The target is a SpoVT-AbrB domain-containing protein from Erythrobacteraceae, and the sequence below may be only one domain of it. This fold is best known from bacterial DNA-binding regulators.

Target sequence: MANHTITASSITVHGRGSLILPFKLRLENGDQIDISARPIFFEVDGVPIREQLLPDPADPLGLILTLERTQIITLGTAPCAFVFVDERRSQEDIYEVLWAGTINRSGYVGTPDEVAG

The modelled site combines strands and the loops beside them. The strands supply E43, V44, I49, R50, C80, A81, V83, V85, E96, V97, A100, G101 and T102, and the loops supply D45, G46, V47, P48, P79, E87, I94 and Y95. It is largely nonpolar, with several acidic residues and one arginine among them.

The binder is an antibody Fv, a heavy and a light variable domain, each numbered sequentially along its own chain.

Starting binder, heavy then light: VH: EVQLQESGPSLVKPSQTLSLTCSVTGDSITNIISSWIRKFPGNKLEYMGYILYEDFTYYHPSLKSRISITRDTSKNQHYLQLSSVTTEDTATYYCANNFNRYWGEGTLVTVSA VL: DIVLTQSPATLSVTPGDSVSLSCRASQSLGFNLHWYQQKSHESPRLLIKYADIRQSGIPSRFSGSGSGTDFTLSINSVETEDFGMYFCQQSFKAPRTFGGGTKLEIK

Co-folded model of the target and the binder:
């Protein structure tokens, strides 16, 4: 039972527990780009979520996004826009949006949703 | 360098549809939030709405019945249409990207008979 | 809609003065409050995001503080290039709203 679902354009969180997402970037040919030292942030419109991605101990070329329970509970069932942004200064005052989409918490029918945190 | 530029008519008659284009250079609009903001006489700013994908748009509730924001990623442009305009829609219109990090120069649109 | 109230409406100062601009929200925003500068005949420029994160290229004399409902933009030692309008904007809850602005002008 996955605690989240990801598509090309969306993240759906199931329940109220923390969310841990490996983040990788690849060239068209499939080669992984080393982003481990890049200052990549996850930001959500309409809720108080802004998190820097941290090194992934399982992937020396990648990063991990961690959202804590207290952040996850700020999400509702209606989708909010998110961005992953590289705030690296390749030019003055320019940053690069790597991926954008929508994030929401899934609706729940049946037993009450109790976060196992 | 990311640059945005608004284009369209500077004068529109009441009851017509206002149509504006935002042309973007220096970055692709495919994976970003593209938005429209307007500034009324008297320095009041209003966030009109945005488009993320063709099937995901957000509109200010007061404009919802008359606004459309669309995009053409092959031309790297996004568009504003505001129908049934009145003199109260007279404002400087700005396009913006990436949570309002990059702004166009703005274009004054006057609605008068 | 979340109402942002900026005060004062106009602030007249001499270059070299230090000033504080206030933005008060009708409900808590956490830290989801942003500050923009707009000089005459220019587009708005993002100065501070998330209450206190100064954007790249913004002089260190600008700083932001506050959380919840009370937010402050501070300018230490105003320079002549700083005169213009300052707006706060919230992204905590739709619709995104702006404050009415504070005009910073030369005394």
């Amino acid at each position: 039972m996955a605690n989240h679902t990801i598509t090309a354009s969306s993240i759906t969180v199931h329940g109220r527990g923390s969310l841990i997402l490996p983040f990788k970037l690849r060239l068209e040919n499939g080669d992984q780009i080393d982003i481990s030292a890049r200052p990549i942030f996850f930001e959500v419109d309409g809720v108080p979520i802004r998190e820097q991605l941290l090194p992934d101990p399982a992937d020396p070329l990648g990063l991990i996004l961690t959202l804590e329970r207290t952040q996850i509970i700020t999400l509702g069932t209606a989708p909010c826009a998110f961005v992953f942004v590289d705030e690296r200064r390749s030019q003055e005052d320019i940053y690069e949006v790597l991926w954008a989409g929508t994030i929401n918490r899934s609706g729940y029918v049946g037993t009450p949703d109790e976060v196992a945190g | 360098e990311v640059q945005l530029q608004e284009s369209g008519p500077s004068l529109v008659k009441p009851s017509q549809t206002l149509s504006l284009t935002c042309s973007v250079t220096g970055d692709s609009i495919t994976n970003i939030i593209s938005s429209w903001i307007r500034k009324f006489p008297g320095n009041k700013l209003e966030y009109m709405g945005y488009i993320l994908y063709e099937d995901f748009t957000y509109y200010h509730p007061s404009l919802k019945s008359r606004i459309s924001i669309t995009r053409d990623t092959s031309k790297n442009q996004h568009y504003l249409q505001l129908s049934s305009v009145t003199t109260e829609d007279t404002a400087t219109y700005y396009c913006a990207n990436n949570f309002n990090r990059y702004w166009g120069e703005g274009t004054l649109v006057t609605v008068s008979a | 809609d979340i109402v942002l109230t900026q005060s004062p409406a106009t602030l007249s100062v001499t270059p070299g003065d230090s000033v504080s601009l206030s933005c008060r929200a009708s409900q808590s925003l956490g830290f989801n409050l942003h500050w923009y500068q707009q000089k005459s005949h220019e587009s708005p420029r993002l100065l501070i995001k998330y209450a206190d994160i100064r954007q790249s290229g913004i002089p260190s004399r600008f700083s932001g503080s506050g959380s919840g409902t009370d937010f402050t933009l501070s300018i230490n030692s105003v320079e002549t290039e700083d005169f213009g309008m300052y707006f706060c904007q919230q992204s905590f809850k739709a619709p995104r709203t702006f404050g009415g602005g504070t005009k910073l002008e030369i005394k």

The structures and the binding outcomes here all come from computation, not from experiment. The starting binder is the first baseline, and its placement on the target is too uncertain for contacts to be read.

Q: In the baseline, heavy I33 sits in CDR-H1, with its target contacts unknown. Does I33Y render the binder less effective at binding the target?

A: Yes, less effective, by prediction. The mutant has no reliable placement either, so the contacts cannot explain the result. The baseline is unchanged.

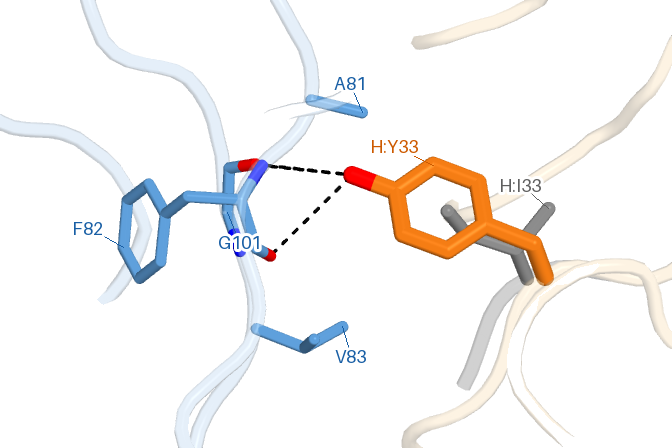
Heavy I33Y with target residues A81, F82, V83 and G101; the old side chain is gray, the new one orange and the target blue. In every panel, a dashed line is a polar contact in that particular model; the text follows the consensus of the predictions, so the two can differ.

Q: Three substitutions come together: heavy Y50Q + heavy F56Y, both in CDR-H2, and light F92V in CDR-L3. What the old residues touch is still unknown. Say whether this hurts or helps the binder's binding to the target.

A: It is predicted to hurt. Again there is no dependable pose, so neither a cause nor a culprit among the three can be named. The baseline stands.

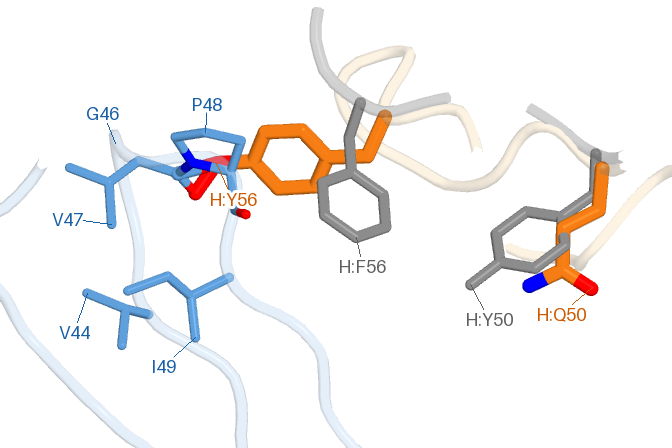
Heavy F56Y and Y50Q near target V44, G46, V47, P48 and I49, with the old binder laid onto the new pose.

Q: Now light K49R, a framework position, is joined with light S91L in CDR-L3. The old contacts remain unreadable. Would the K49R + S91L variant bind the target better or worse than the baseline?

A: Worse than the baseline, the prediction says. K49R keeps the positive charge while S91L swaps a small polar side chain for a larger nonpolar one, but without a trusted pose neither can be blamed. The baseline is kept.

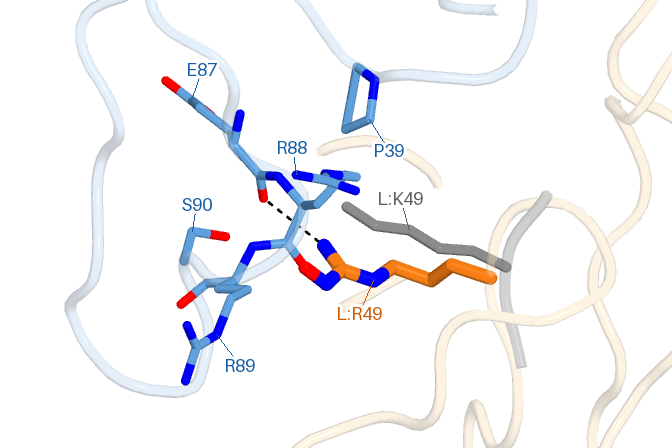
Light K49R near target P39, E87, R88, R89 and S90, with the old binder laid onto the new pose.

Q: The next mutant carries heavy Y53D in CDR-H2 and light K93G + R96K in CDR-L3, all three starting from residues with no known contacts. Does this render the binder less effective at binding the target?

A: No, far more effective, as predicted, and this mutant becomes the baseline. The model now settles into a confident pose. Light K96 forms a salt bridge with target D45, heavy D53 only grazes target S9, and light G93 has no lasting contact. The opposite charges of K96 and D45 probably help, but arginine is positive too, so charge alone doesn't explain the gain, and the three substitutions are not separated.

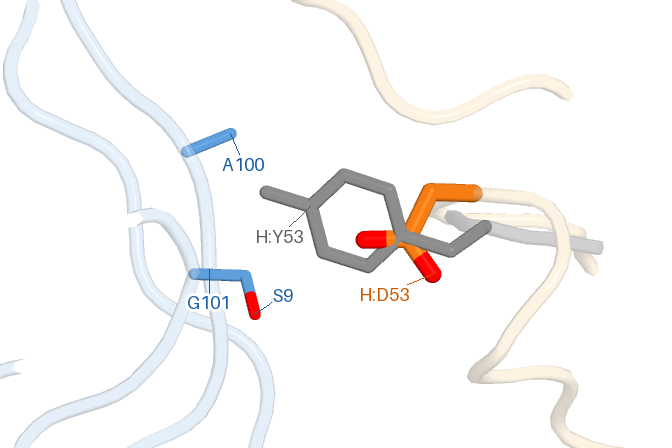
Heavy Y53D with target residues S9, A100 and G101.

Q: With contacts now readable, heavy F99 in CDR-H3 is seen packing against target D45 and V83. Say whether F99G hurts or helps the binder's binding to the target.

A: It hurts, and the predicted loss is large. The mutant no longer has a confident pose. Glycine has no side chain to replace the phenylalanine ring, which is the likely reason. The baseline is unchanged.

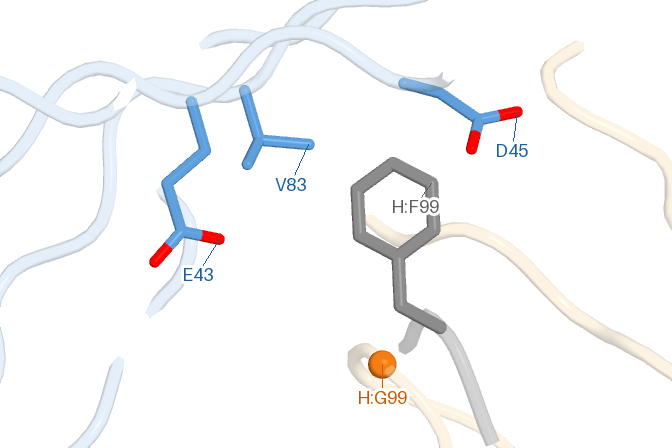
Heavy F99G with target residues E43, D45 and V83.

Q: Heavy F56 in CDR-H2 packs against target P79 and T102. Light K49 in the framework forms a salt bridge with target E43, though it also lies near the like-charged R50. Would the heavy F56N + light K49Y variant bind the target better or worse than the baseline?

A: Far worse than the baseline, on the prediction, and the confident pose is lost. The mutant gives up an aromatic ring at one position and a positive charge at the other; either could matter, and this pairing cannot say which. The baseline stays.

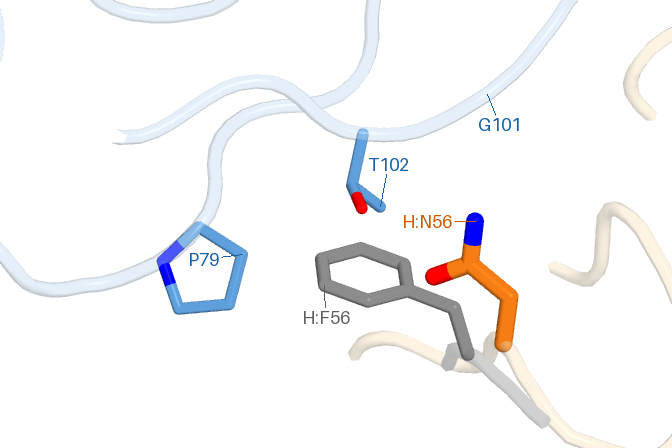
Heavy F56N with target residues P79, G101 and T102, the variant laid onto the earlier design's pose.

Q: Light F31 in CDR-L1 packs against target P48 and I49. Does F31K render the binder less effective at binding the target?

A: Yes, less effective, the model predicts. K31 makes no lasting contact with the target. A charged lysine is probably a poor substitute for an aromatic ring beside proline and isoleucine. The baseline is retained.

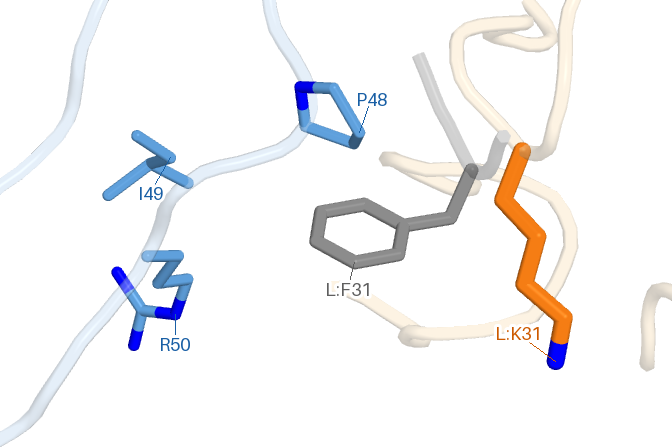
Light F31K with target residues P48, I49 and R50.

Q: Heavy N98 in CDR-H3 touches target Y95 and V97 only lightly. Say whether N98D hurts or helps the binder's binding to the target.

A: It is predicted to hurt, and badly, with no trustworthy pose left. Asparagine and aspartate are close in size, so the added negative charge is the likely problem, in a site that already holds acidic residues such as E96. The baseline does not change.

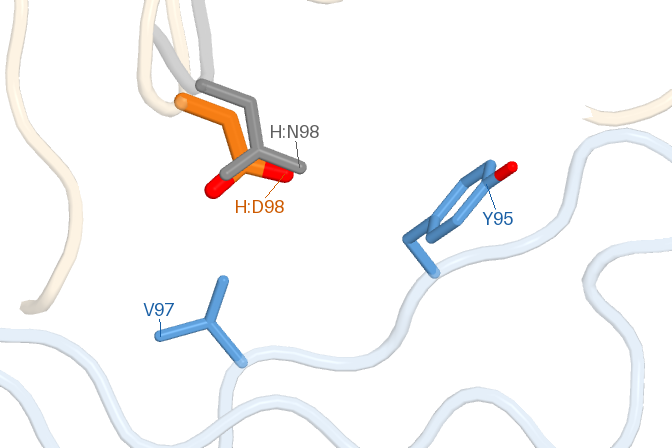
Heavy N98D with target residues Y95 and V97.

Q: Heavy R101, also in CDR-H3, forms a salt bridge with target D93 and packs against target Y95. Would the R101I variant bind the target better or worse than the baseline?

A: Worse than the baseline, by prediction, and the pose becomes unreliable. Isoleucine has no charge with which to answer D93, a plausible reason for the loss. The baseline stays in place.

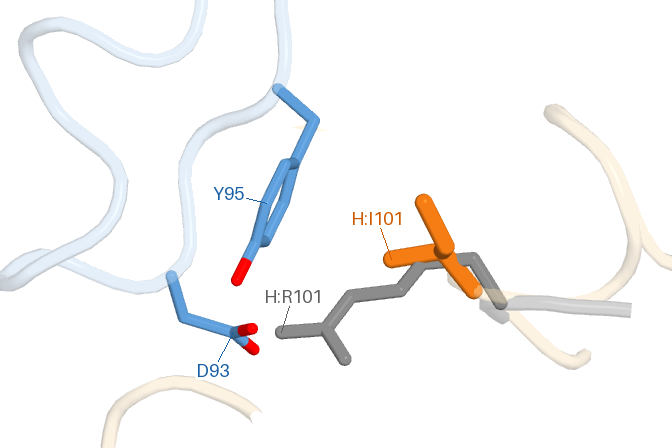
Heavy R101I with target residues D93 and Y95.

Q: Two light-chain substitutions arrive together. G30 in CDR-L1 just brushes target P48, and I53 in CDR-L2 packs against target R50. Does G30D + I53G render the binder less effective at binding the target?

A: No, more effective, as predicted, and the mutant becomes the baseline. D30 now packs against P48, while G53 has no lasting contact. Elsewhere heavy Y50 gains packing on target D45, but light S56 loses a hydrogen bond to the backbone of target S90 and light F92 loses its packing on P48. With gains and losses mixed, the contacts do not show which substitution helps.

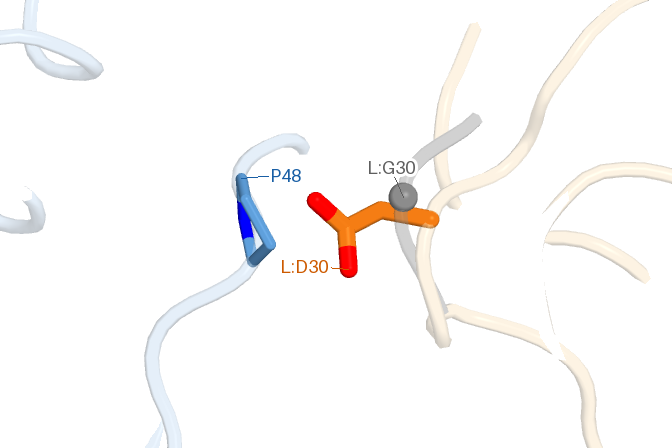
Light G30D with target residue P48.

Q: Heavy F99 still packs against target D45 and V83, while light S56 in CDR-L2 makes only slight contact with target R89. Say whether heavy F99H + light S56G hurts or helps the binder's binding to the target.

A: It hurts, according to the prediction. Neither new residue keeps a lasting contact. Histidine is smaller and more polar than phenylalanine, which may suit V83 less well, though S56G could contribute. The baseline is unchanged.

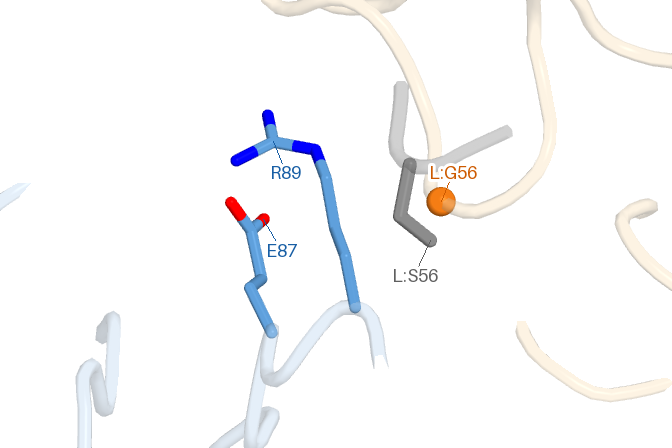
Light S56G with target residues E87 and R89.

Q: In CDR-H2, heavy Y50 hydrogen-bonds to target D45 and packs on D45 and A81, while heavy L52 packs against target A100 and G101. Would the Y50R + L52V variant bind the target better or worse than the baseline?

A: Far worse than the baseline, it is predicted, with no confident pose. Arginine's charge is opposite to D45's, yet that does not rescue the mutant. Losing the tyrosine ring or shortening the leucine may be to blame, and the two are not separated. The baseline holds.

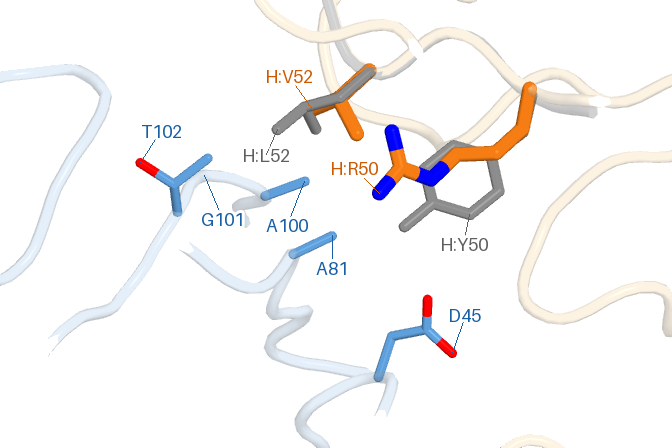
Heavy Y50R and L52V with target residues D45, A81, A100, G101 and T102, the variant laid onto the earlier design's pose.

Q: Light F92 in CDR-L3 has only a faint contact with target G46. Does F92L render the binder less effective at binding the target?

A: No, more effective, on the prediction, and F92L joins the baseline. L92 packs against target V47, a nonpolar pairing that probably accounts for the gain.

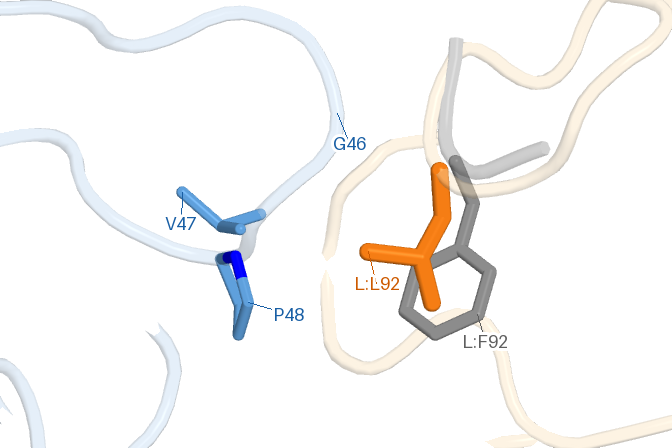
Light F92L with target residues G46, V47 and P48.

Q: Heavy I29 in CDR-H1 has no lasting contact with the target. Say whether I29L hurts or helps the binder's binding to the target.

A: It is predicted to help, and the mutant becomes the baseline. L29 packs against target E96, and light F31 now also packs on target R50. Leucine and isoleucine are equal in size and polarity, so the difference in branching may be what lets L29 make its contact.

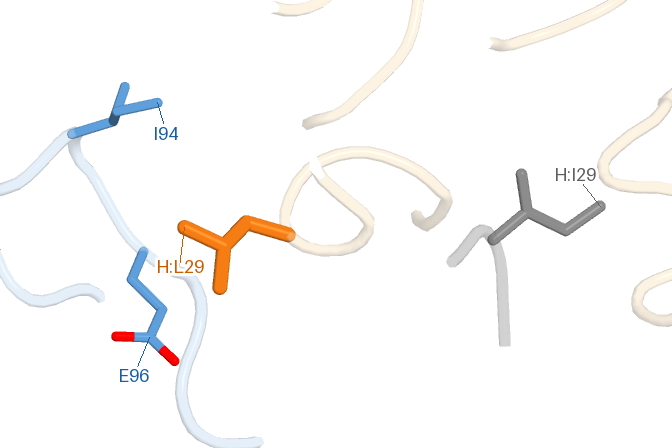
Heavy I29L with target residues I94 and E96, the old binder laid onto the new pose.

Q: Heavy F56 now packs against target P79, C80 and T102, and light Q55 in CDR-L2 lightly touches target Y95. Would the heavy F56G + light Q55M variant bind the target better or worse than the baseline?

A: Far worse than the baseline, the prediction says. G56 has no lasting contact, M55 merely brushes target R89, and heavy Y50 loses its packing on D45. The missing phenylalanine ring is the likelier cause, though the pair is not separated. The baseline stays.

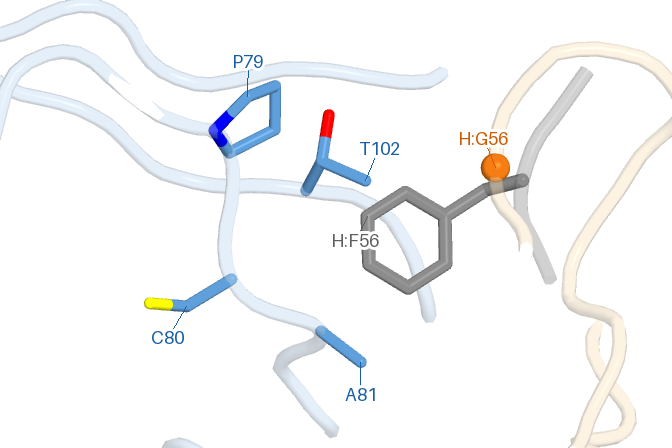
Heavy F56G with target residues P79, C80, A81 and T102.

Q: The same heavy F56, with the same contacts, is now substituted alone. Does F56E render the binder less effective at binding the target?

A: Yes, far less effective, by prediction, and the confident pose disappears. Here the loss belongs to position 56 itself. A charged glutamate is probably a poor replacement for a nonpolar ring beside P79. The baseline is kept.

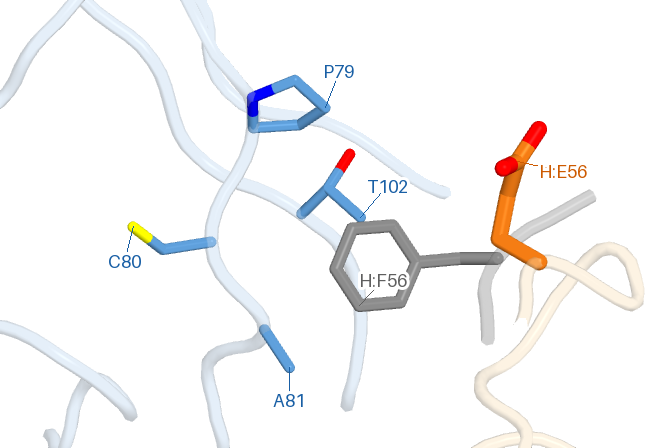
Heavy F56E with target residues P79, C80, A81 and T102, the variant laid onto the earlier design's pose.

Q: Three substitutions combine. Heavy I32 in CDR-H1 packs on target V97; light F31 packs on target P48, I49 and R50; light K49 packs on target E43 and forms salt bridges with E43 and E87. Say whether heavy I32Y + light F31E + light K49N hurts or helps the binder's binding to the target.

A: It is predicted to hurt. Y32 and E31 have no lasting contact, and N49 gains a hydrogen bond to target Y95 but gives up the salt bridges. Light N32 also loses its hydrogen bond to the backbone of target V47. Lost nonpolar packing and lost charge pairing may both count, in shares that cannot be told apart. The baseline remains.

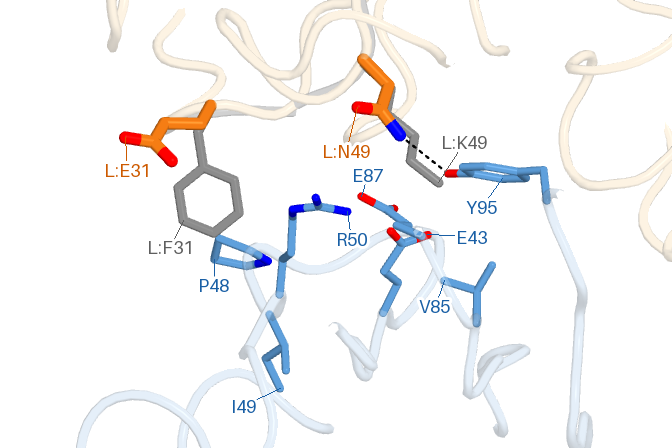
Light K49N and F31E with target residues E43, P48, I49, R50, V85, E87 and Y95.

Q: Light Q55 lightly touches target Y95. Would the Q55K variant bind the target better or worse than the baseline?

A: Neither; about the same, as predicted. K55 has no lasting contact. Heavy N98 gains a hydrogen bond to target E96 and heavy R101 a salt bridge with target E43, while light K49 loses its own salt bridge with E43. These changes may roughly cancel. The baseline is not replaced.

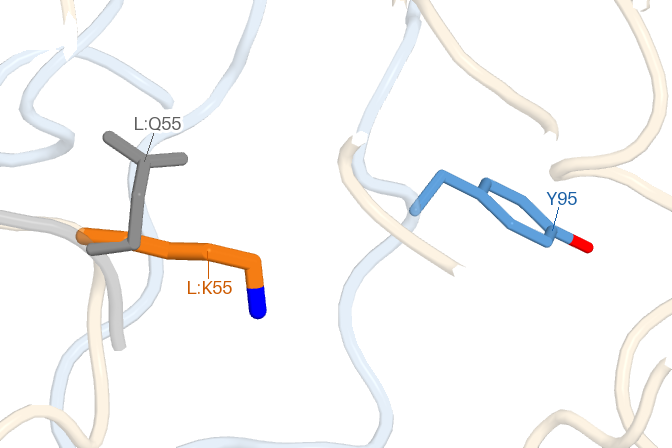
Light Q55K with target residue Y95.

The best design overall is therefore the baseline that gained heavy I29L, predicted to bind far better than the starting binder. It carries heavy I29L + Y53D and light G30D + I53G + F92L + K93G + R96K.

Best design, heavy then light: VH: EVQLQESGPSLVKPSQTLSLTCSVTGDSLTNIISSWIRKFPGNKLEYMGYILDEDFTYYHPSLKSRISITRDTSKNQHYLQLSSVTTEDTATYYCANNFNRYWGEGTLVTVSA VL: DIVLTQSPATLSVTPGDSVSLSCRASQSLDFNLHWYQQKSHESPRLLIKYADGRQSGIPSRFSGSGSGTDFTLSINSVETEDFGMYFCQQSLGAPKTFGGGTKLEIK

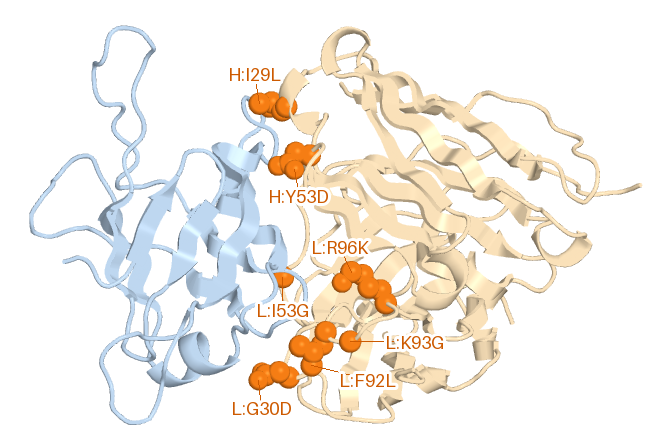
The whole complex, target pale blue and binder pale orange, with the side chains that differ from the start as orange spheres.

What does this target want from a binder? The predictions favor nonpolar and aromatic side chains over its nonpolar patches, with positive charges placed to meet its acidic residues.

On the heavy chain, F56 is the clearest anchor, over P79, C80 and T102: glutamate alone is predicted to cost a great deal, and asparagine and glycine do as badly in company. F99, against D45 and V83, also needs its ring; glycine alone fails badly, and histidine does worse in a pair. Y50 and L52 appear to matter together, though they are never tested apart. Leucine at 29 is favored over isoleucine. Position 98 should stay a neutral asparagine, and R101 should not become isoleucine.

On the light chain, F31 suits P48 and I49, and lysine there is predicted to be worse. Leucine at 92 is favored over phenylalanine, beside V47. K49 faces E43 and E87, and K96 faces D45, so positive charge looks sensible at both, though neither is ever tested alone. Position 55 seems tolerant, at least of lysine.

The main things to avoid are negative charge at heavy 56 or 98, and the loss of the large nonpolar side chains that cover the site. An opposite charge is no guarantee either, as heavy Y50R + L52V shows.